# Reading an antibody interface, edit by edit: Arm DNA-binding domain-containing protein

The target is the Arm DNA-binding domain-containing protein from Bacteroidota.

Target sequence: MLEKSFGLLYYLKQTKNQKNENRYIYLRITVDGERREISTKRQWISDQWNAQLGRTTGISEEAKELHSYLDLVSVKVYRAKTKLLEDNKPVTAENIKDVLIGKDEKKFHHGSISTS

Starting antibody, heavy chain (HC) then light chain (LC): VH: QVQLTESGPGLVAPSQSLSITCTVSGFSLTNLEVHWVRQPPGKGLEWLVVIFDGGLKFYNSALKSRLSISKDNSKSQVFLKMNSLQTDDTAMYYCARLLSGFYWGQGTTLTVSS VL: DIELTQSPATLSVTPGDSVSLSCRASQSTISDLHWYQQKSHESPRLLIKYAKKPESGIPSRFSGSGSGTDFTLSINSVETEDFGMYFCQQAFSVRYTFGGGTKLEIK

Every structure and binding outcome here is a computed estimate drawn from predicted interfaces; nothing has been measured. Residues are numbered sequentially along each chain.

## HC G54A, HC S100R and LC I30W

What happens when two small heavy-chain residues grow, one by a methyl and one into a long cation, while a light-chain isoleucine becomes tryptophan?

Result: the calculation disfavors the trio, so the starting design remains the working design. In it, G54 in CDR2 only grazes the target's Y78, S100 in CDR3 hydrogen-bonds to E86, and LC I30 in CDR1 rests against H110. With the edits, the model no longer places any of these contacts reliably. R100 could in principle pair with acidic E86, but it is also far bulkier than serine, which may be the problem. The edits were not separated.

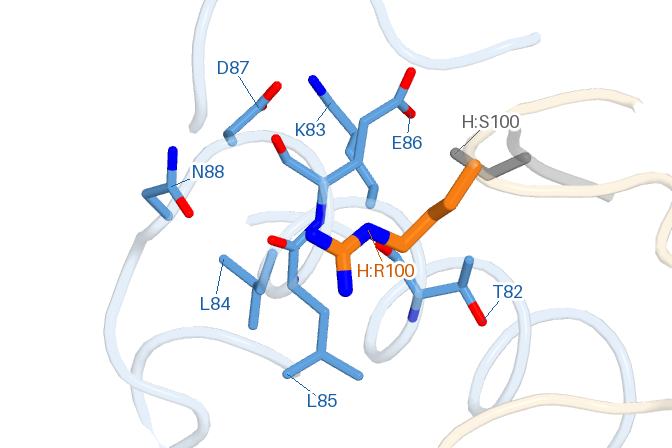
HC S100R laid onto the earlier design's pose, near target residues T82, L85 and E86, with the old side chain in gray, the new one in orange and the target in blue. Dashes in these pictures mark polar contacts in a single prediction; a bond that most other predictions lack is treated as absent in the text.

## LC I30T and LC S93V

Can the light chain trade a greasy CDR1 residue for a polar one, and a polar CDR3 residue for a greasy one?

Result: this pair is predicted to impair binding, and the working design is unchanged. I30 loses its contact with H110. S93 had held the target's R79 through a backbone hydrogen bond, and V93 does not. Neighboring F92 loses a similar bond to R79, and V94 no longer touches D71. Valine's side chain branches close to the backbone, which may disturb the loop, though I30T could contribute too.

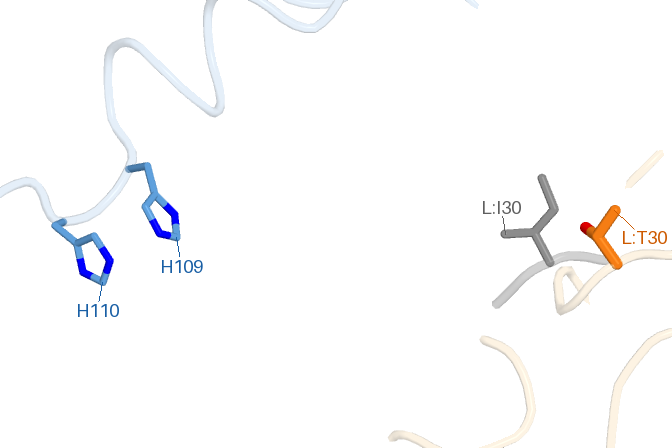
LC I30T near target residues H109 and H110.

## LC I30T, LC S31D and LC D32N

What if I30T returns, now with a negative charge added at position 31 and one removed at 32?

Result: the calculation scarcely separates this variant from the working design, which stays in place. The contact between I30 and H110 disappears again, as do the glancing touches of S31 on H110 and D32 on H109. The backbone bond from S93 to R79 is also lost. The likely inference is that these CDR1 contacts contribute little in this pose. It also hints that I30T was not the main fault in the previous step, without proving it.

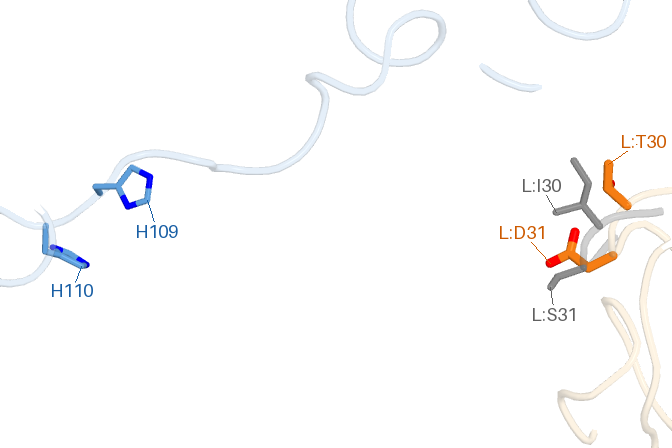
LC I30T and S31D near target residues H109 and H110.

## LC D32Y, LC K49F and LC V94W

Would three large aromatic rings give the light chain a better grip?

Result: no, the modelled interaction gets much weaker, and none of the three is carried forward. V94 in CDR3 had nestled against the target's D71, L72 and V75, D32 grazed H109, and framework K49 had no steady contact. None of the replacements has a dependable placement. Tryptophan is much larger than valine, so W94 may not fit the space V94 fills, but the other two edits could share the blame.

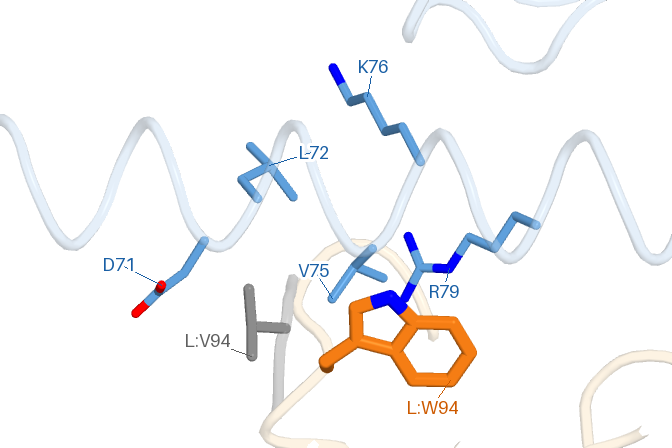
LC V94W laid onto the earlier design's pose, near target residues D71, L72, V75 and R79.

## LC Y50F and LC F92L

How much do a single hydroxyl in CDR2 and an aromatic ring in CDR3 matter?

Result: the calculation disfavors losing them together, and the working design stands. Y50 merely brushes H109, while F92 offers its backbone to R79. Leucine also has a backbone to offer, so the bond alone does not explain the drop. Perhaps the flat ring helps hold the loop in shape, but the contacts cannot confirm that or rule out Y50F as the cause.

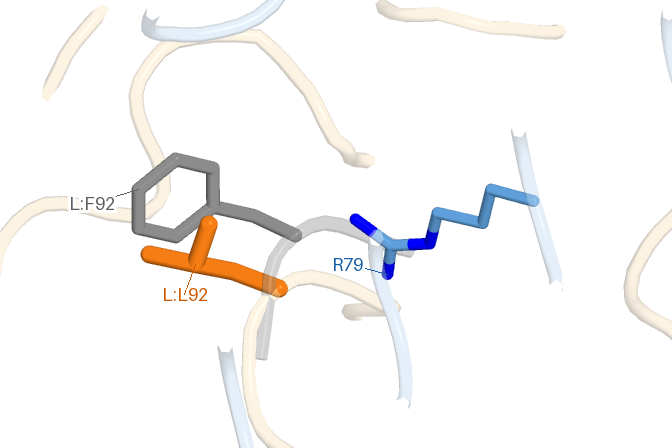
LC F92L near target residue R79.

## HC L56M and LC A91Q

Can a flexible methionine stand in for leucine in HC CDR2, with a longer polar residue in LC CDR3?

Result: the prediction comes out about level, so neither edit is kept. M56 still lies against Y78 and reaches S74 as well. Q91 keeps the backbone hydrogen bond to R79 that A91 made, as expected for a bond that does not use the side chain. The interface seems to tolerate both changes without gaining from them.

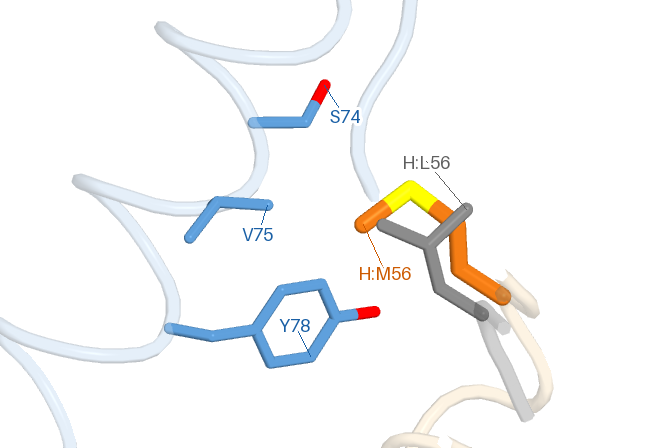
HC L56M near target residues S74, V75 and Y78.

## HC V34L and LC I30F

What does a slightly larger residue in HC CDR1 do, alongside a phenylalanine at LC position 30?

Result: this pair is predicted to improve binding, and both edits join the working design. F30 leaves H110 and settles against K107, where an aromatic ring can lie against the lysine's long side chain. Position 34 has no steady target contact before or after, so any help from L34 would be indirect. The two were not tested apart.

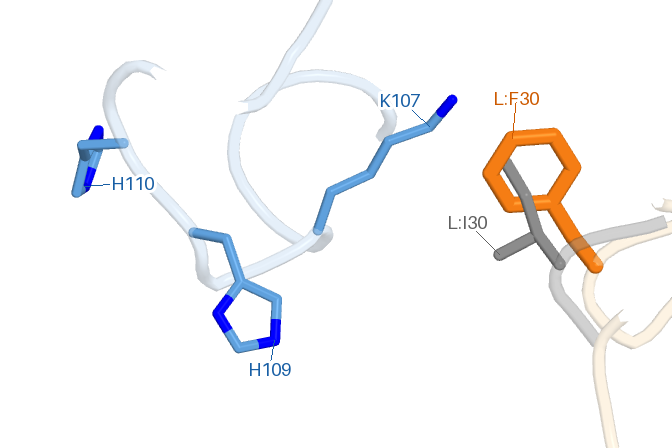
LC I30F near target residues K107, H109 and H110.

## HC L99P and LC Y96R

Can CDR3 of each chain take a drastic swap, proline on one side and arginine on the other?

Result: the modelled interaction becomes far weaker, and both edits are dropped. L99 had rested against R79 and T82, and Y96 had skimmed R79. Neither replacement is placed with any confidence. An arginine at 96 would bring positive charge toward the target's own R79, a probable source of repulsion, while proline stiffens the backbone. Either could be responsible.

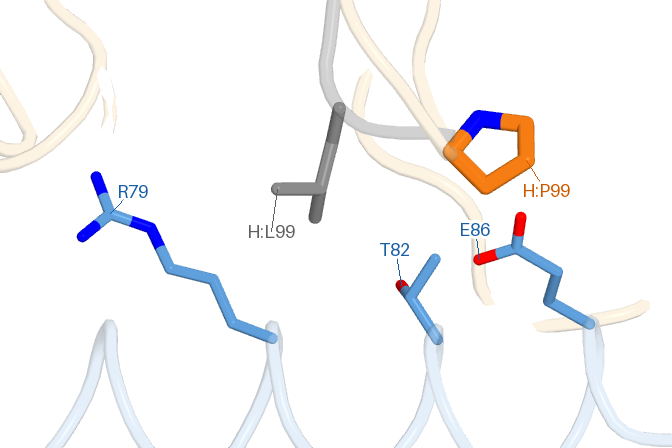
HC L99P laid onto the earlier design's pose, near target residues R79, T82 and E86.

## HC L56I and LC A91V

Isoleucine has the same atoms as leucine, arranged differently. Does that matter at HC 56, with valine at LC 91?

Result: the calculation strongly disfavors the pair, and the working design keeps L56 and A91. The contact with Y78 and the backbone bond to R79 both become unreliable. Greasiness is hardly the issue, since both new residues are hydrophobic. Both do branch next to the backbone, unlike the residues they replace, so a shape problem is plausible, though the contacts do not show which edit matters.

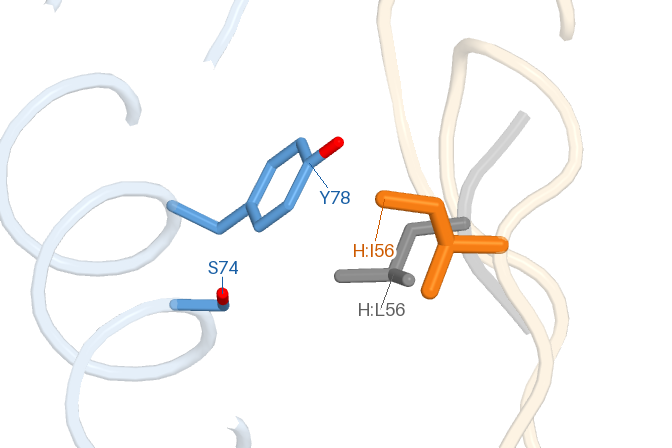
HC L56I near target residues S74 and Y78.

## HC D53V and HC F58Y

What if HC CDR2 gives up a negative charge at 53 and gains a hydroxyl at 58?

Result: binding is predicted to suffer badly, so D53 and F58 stay. D53 forms a salt bridge with the target's K81 and also touches Y78; F58 lies against D71 and V75. Valine cannot pair with a lysine, which makes the lost charge the likelier culprit. Still, F58Y changed at the same time.

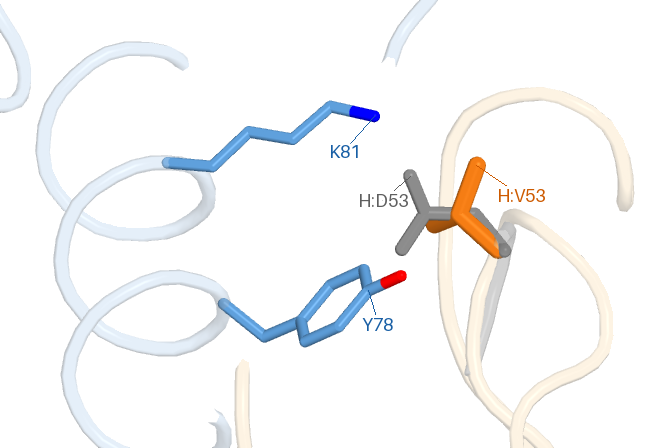
HC D53V laid onto the earlier design's pose, near target residues Y78 and K81.

## HC L32K, HC L56F and HC L99F

Do a lysine in HC CDR1 and phenylalanines in CDR2 and CDR3 strengthen the heavy chain's hold?

Result: the trio is disfavored by the calculation, and the working design does not change. This is despite F56 touching D71, S74 and Y78, and F99 keeping R79 and T82. The antibody shifts in the model: HC E33 gains a salt bridge with R79 and HC N31 a backbone bond to T82, while LC residues 91 to 93 lose their backbone bonds to R79. K32 only skims T82, and its charge may sit poorly near the target's K81.

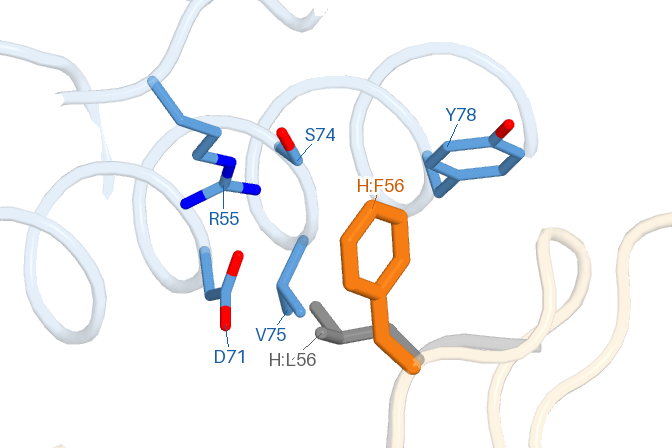
HC L56F, with the old binder laid onto the new pose, near target residues D71, S74, V75 and Y78.

## HC T30A, LC F92L and LC Y96F

Can three side chains be trimmed, two of them losing a hydroxyl?

Result: the modelled interaction weakens sharply, and all three originals remain. T30 had touched E3, F92 had bonded to R79 through its backbone, and Y96 had brushed R79. None of these contacts survives dependably. F92L has now appeared in two disfavored combinations, which is suggestive but not proof. The loss of polar groups at 30 and 96 may matter as well.

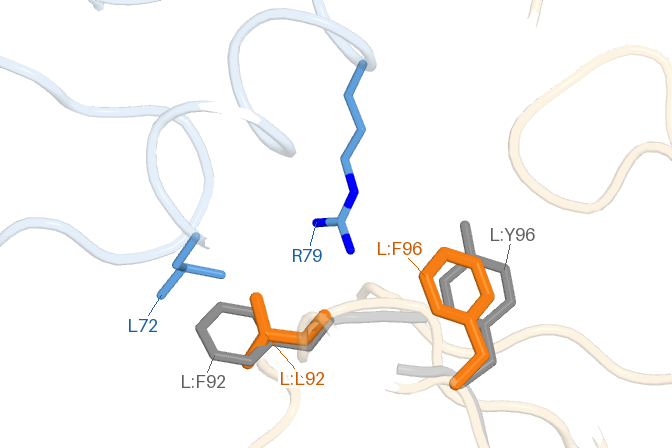
LC F92L and Y96F near target residues L72 and R79.

## HC D53L and HC S100Q

Does a larger greasy residue do any better at 53, with a longer polar one at 100?

Result: it does not; the pair is predicted to impair binding severely, and the working design holds. As with valine, leucine cannot replace D53's salt bridge to K81. Glutamine can hydrogen-bond as serine does, yet the S100 bond to E86 is not reliably kept, perhaps because the side chain is longer. The missing charge at 53 is the simplest explanation, not an isolated one.

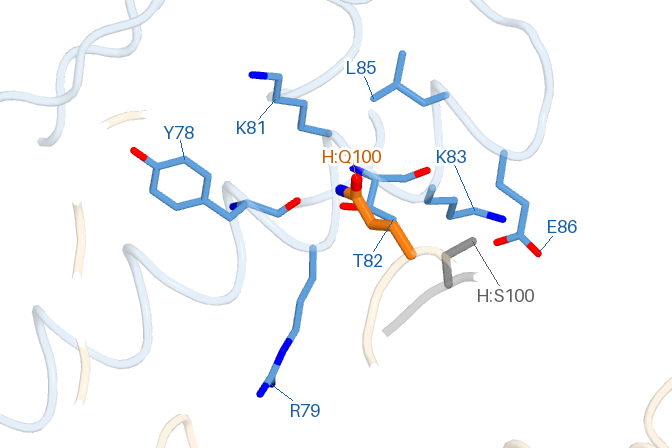
HC S100Q laid onto the earlier design's pose, near target residues R79, T82 and E86.

## HC T30S and HC L32Y

What if HC CDR1 swaps threonine for the smaller serine, and leucine for tyrosine?

Result: the calculation favors this pair, and both edits enter the working design. Y32 lies against T82 and E86 and hydrogen-bonds to E86, where L32 had only grazed T82 and L85. S30 bonds to E3 and, through its backbone, to K81. The antibody shifts much as it did with K32, gaining the E33 salt bridge to R79 and losing the light chain's backbone bonds. Those lost bonds therefore cannot be decisive on their own. Tyrosine's mix of ring and hydroxyl probably suits this spot.

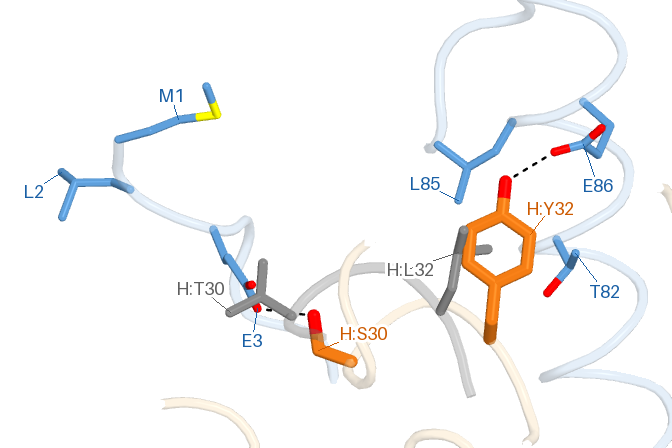
HC T30S and L32Y near target residues E3, T82, L85 and E86.

## HC L99A, LC A91S and LC F92Y

Can HC CDR3 give up a large greasy side chain while LC CDR3 gains two hydroxyls?

Result: the modelled interaction gets stronger, and all three edits are carried forward. The contacts do not explain why. A99 drops L99's contact with R79 and T82, S91 still only grazes R79, and Y92 has no steady contact, just like F92 in the shifted pose. What the result does show is that L99's contact can be spared in this setting.

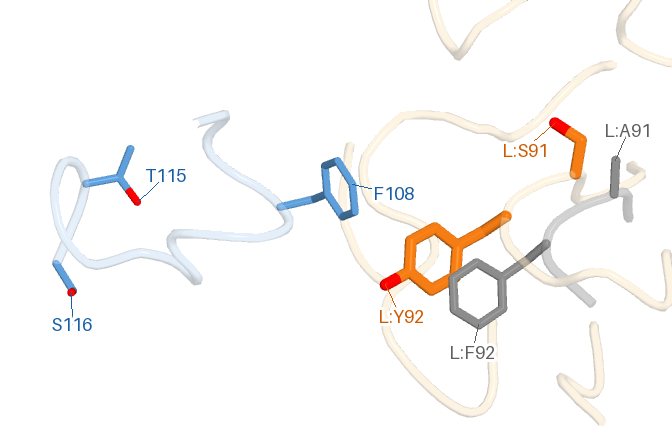
LC A91S and F92Y near target residues F108, T115 and S116.

## HC Y32W, HC L56Y and HC F58W

Would still larger aromatics improve the heavy chain's contacts?

Result: the calculation heavily disfavors them, and the working design keeps Y32, L56 and F58. Some contacts do grow: Y56 reaches D71, S74, V75 and Y78, with a hydrogen bond to S74. But W32 loses the bond to E86, W58 loses D71, and the backbone bonds from S30 to K81 and N31 to T82 vanish. The added bulk may push CDR1 out of place, though no single edit can be blamed.

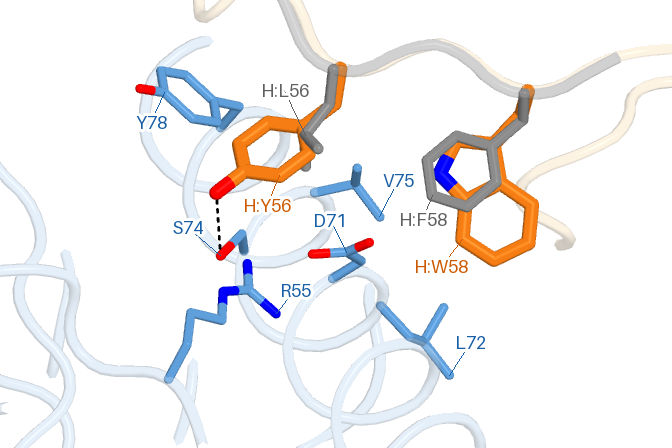
HC L56Y and F58W near target residues D71, L72, S74, V75 and Y78.

## The design that comes out ahead

The best design overall carries HC T30S, L32Y, V34L and L99A with LC I30F, A91S and F92Y. It is predicted to bind far better than the starting design.

Final antibody, heavy chain then light chain: VH: QVQLTESGPGLVAPSQSLSITCTVSGFSLSNYELHWVRQPPGKGLEWLVVIFDGGLKFYNSALKSRLSISKDNSKSQVFLKMNSLQTDDTAMYYCARLASGFYWGQGTTLTVSS VL: DIELTQSPATLSVTPGDSVSLSCRASQSTFSDLHWYQQKSHESPRLLIKYAKKPESGIPSRFSGSGSGTDFTLSINSVETEDFGMYFCQQSYSVRYTFGGGTKLEIK

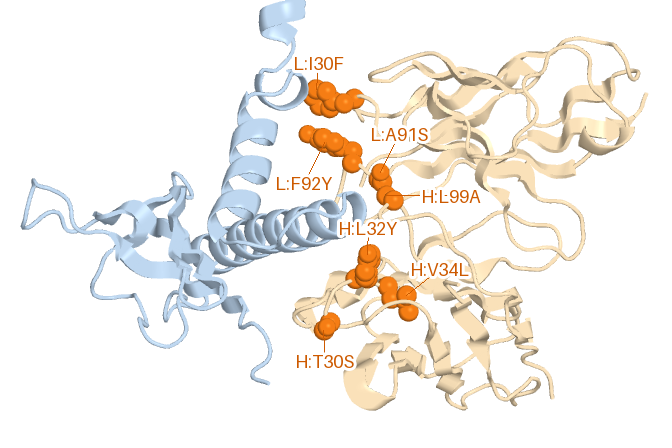
The whole final complex, with the target in pale blue, the binder in pale orange and the side chains that differ from the start as orange spheres.

## What this target wants from a binder

The predictions favor a heavy chain that answers the target's charges. D53 pairs with K81, E33 with R79 and R97 with E86. Both uncharged replacements at 53 came with steep predicted losses, so an acid there looks worth keeping, although each had a partner edit.

At HC 32, the predictions favor tyrosine, which combines a ring with a hydrogen bond to E86; lysine and tryptophan both appeared in disfavored sets. HC 30 seems to suit a small polar residue. HC 56 and 58 call for hydrophobic side chains of the right size, against D71, L72, V75 and Y78. L56 and F58 remain the safest choices: methionine at 56 was neutral, while isoleucine, phenylalanine and tyrosine there, and tyrosine or tryptophan at 58, came in losing combinations. HC 99 can be as small as alanine, and HC 100 is best left as serine.

On the light chain, phenylalanine at 30 is favored beside K107 and F108, and valine at 94 fits L72 and V75. Y96 both touches and hydrogen-bonds to R79, and neither arginine nor phenylalanine fared well in its place. An aromatic at 92 looks preferable to leucine, for reasons the contacts leave open.

The broad caution is against adding bulk for its own sake. Several variants gained contacts and were still predicted to bind worse, so charge pairing and fit deserve attention before size.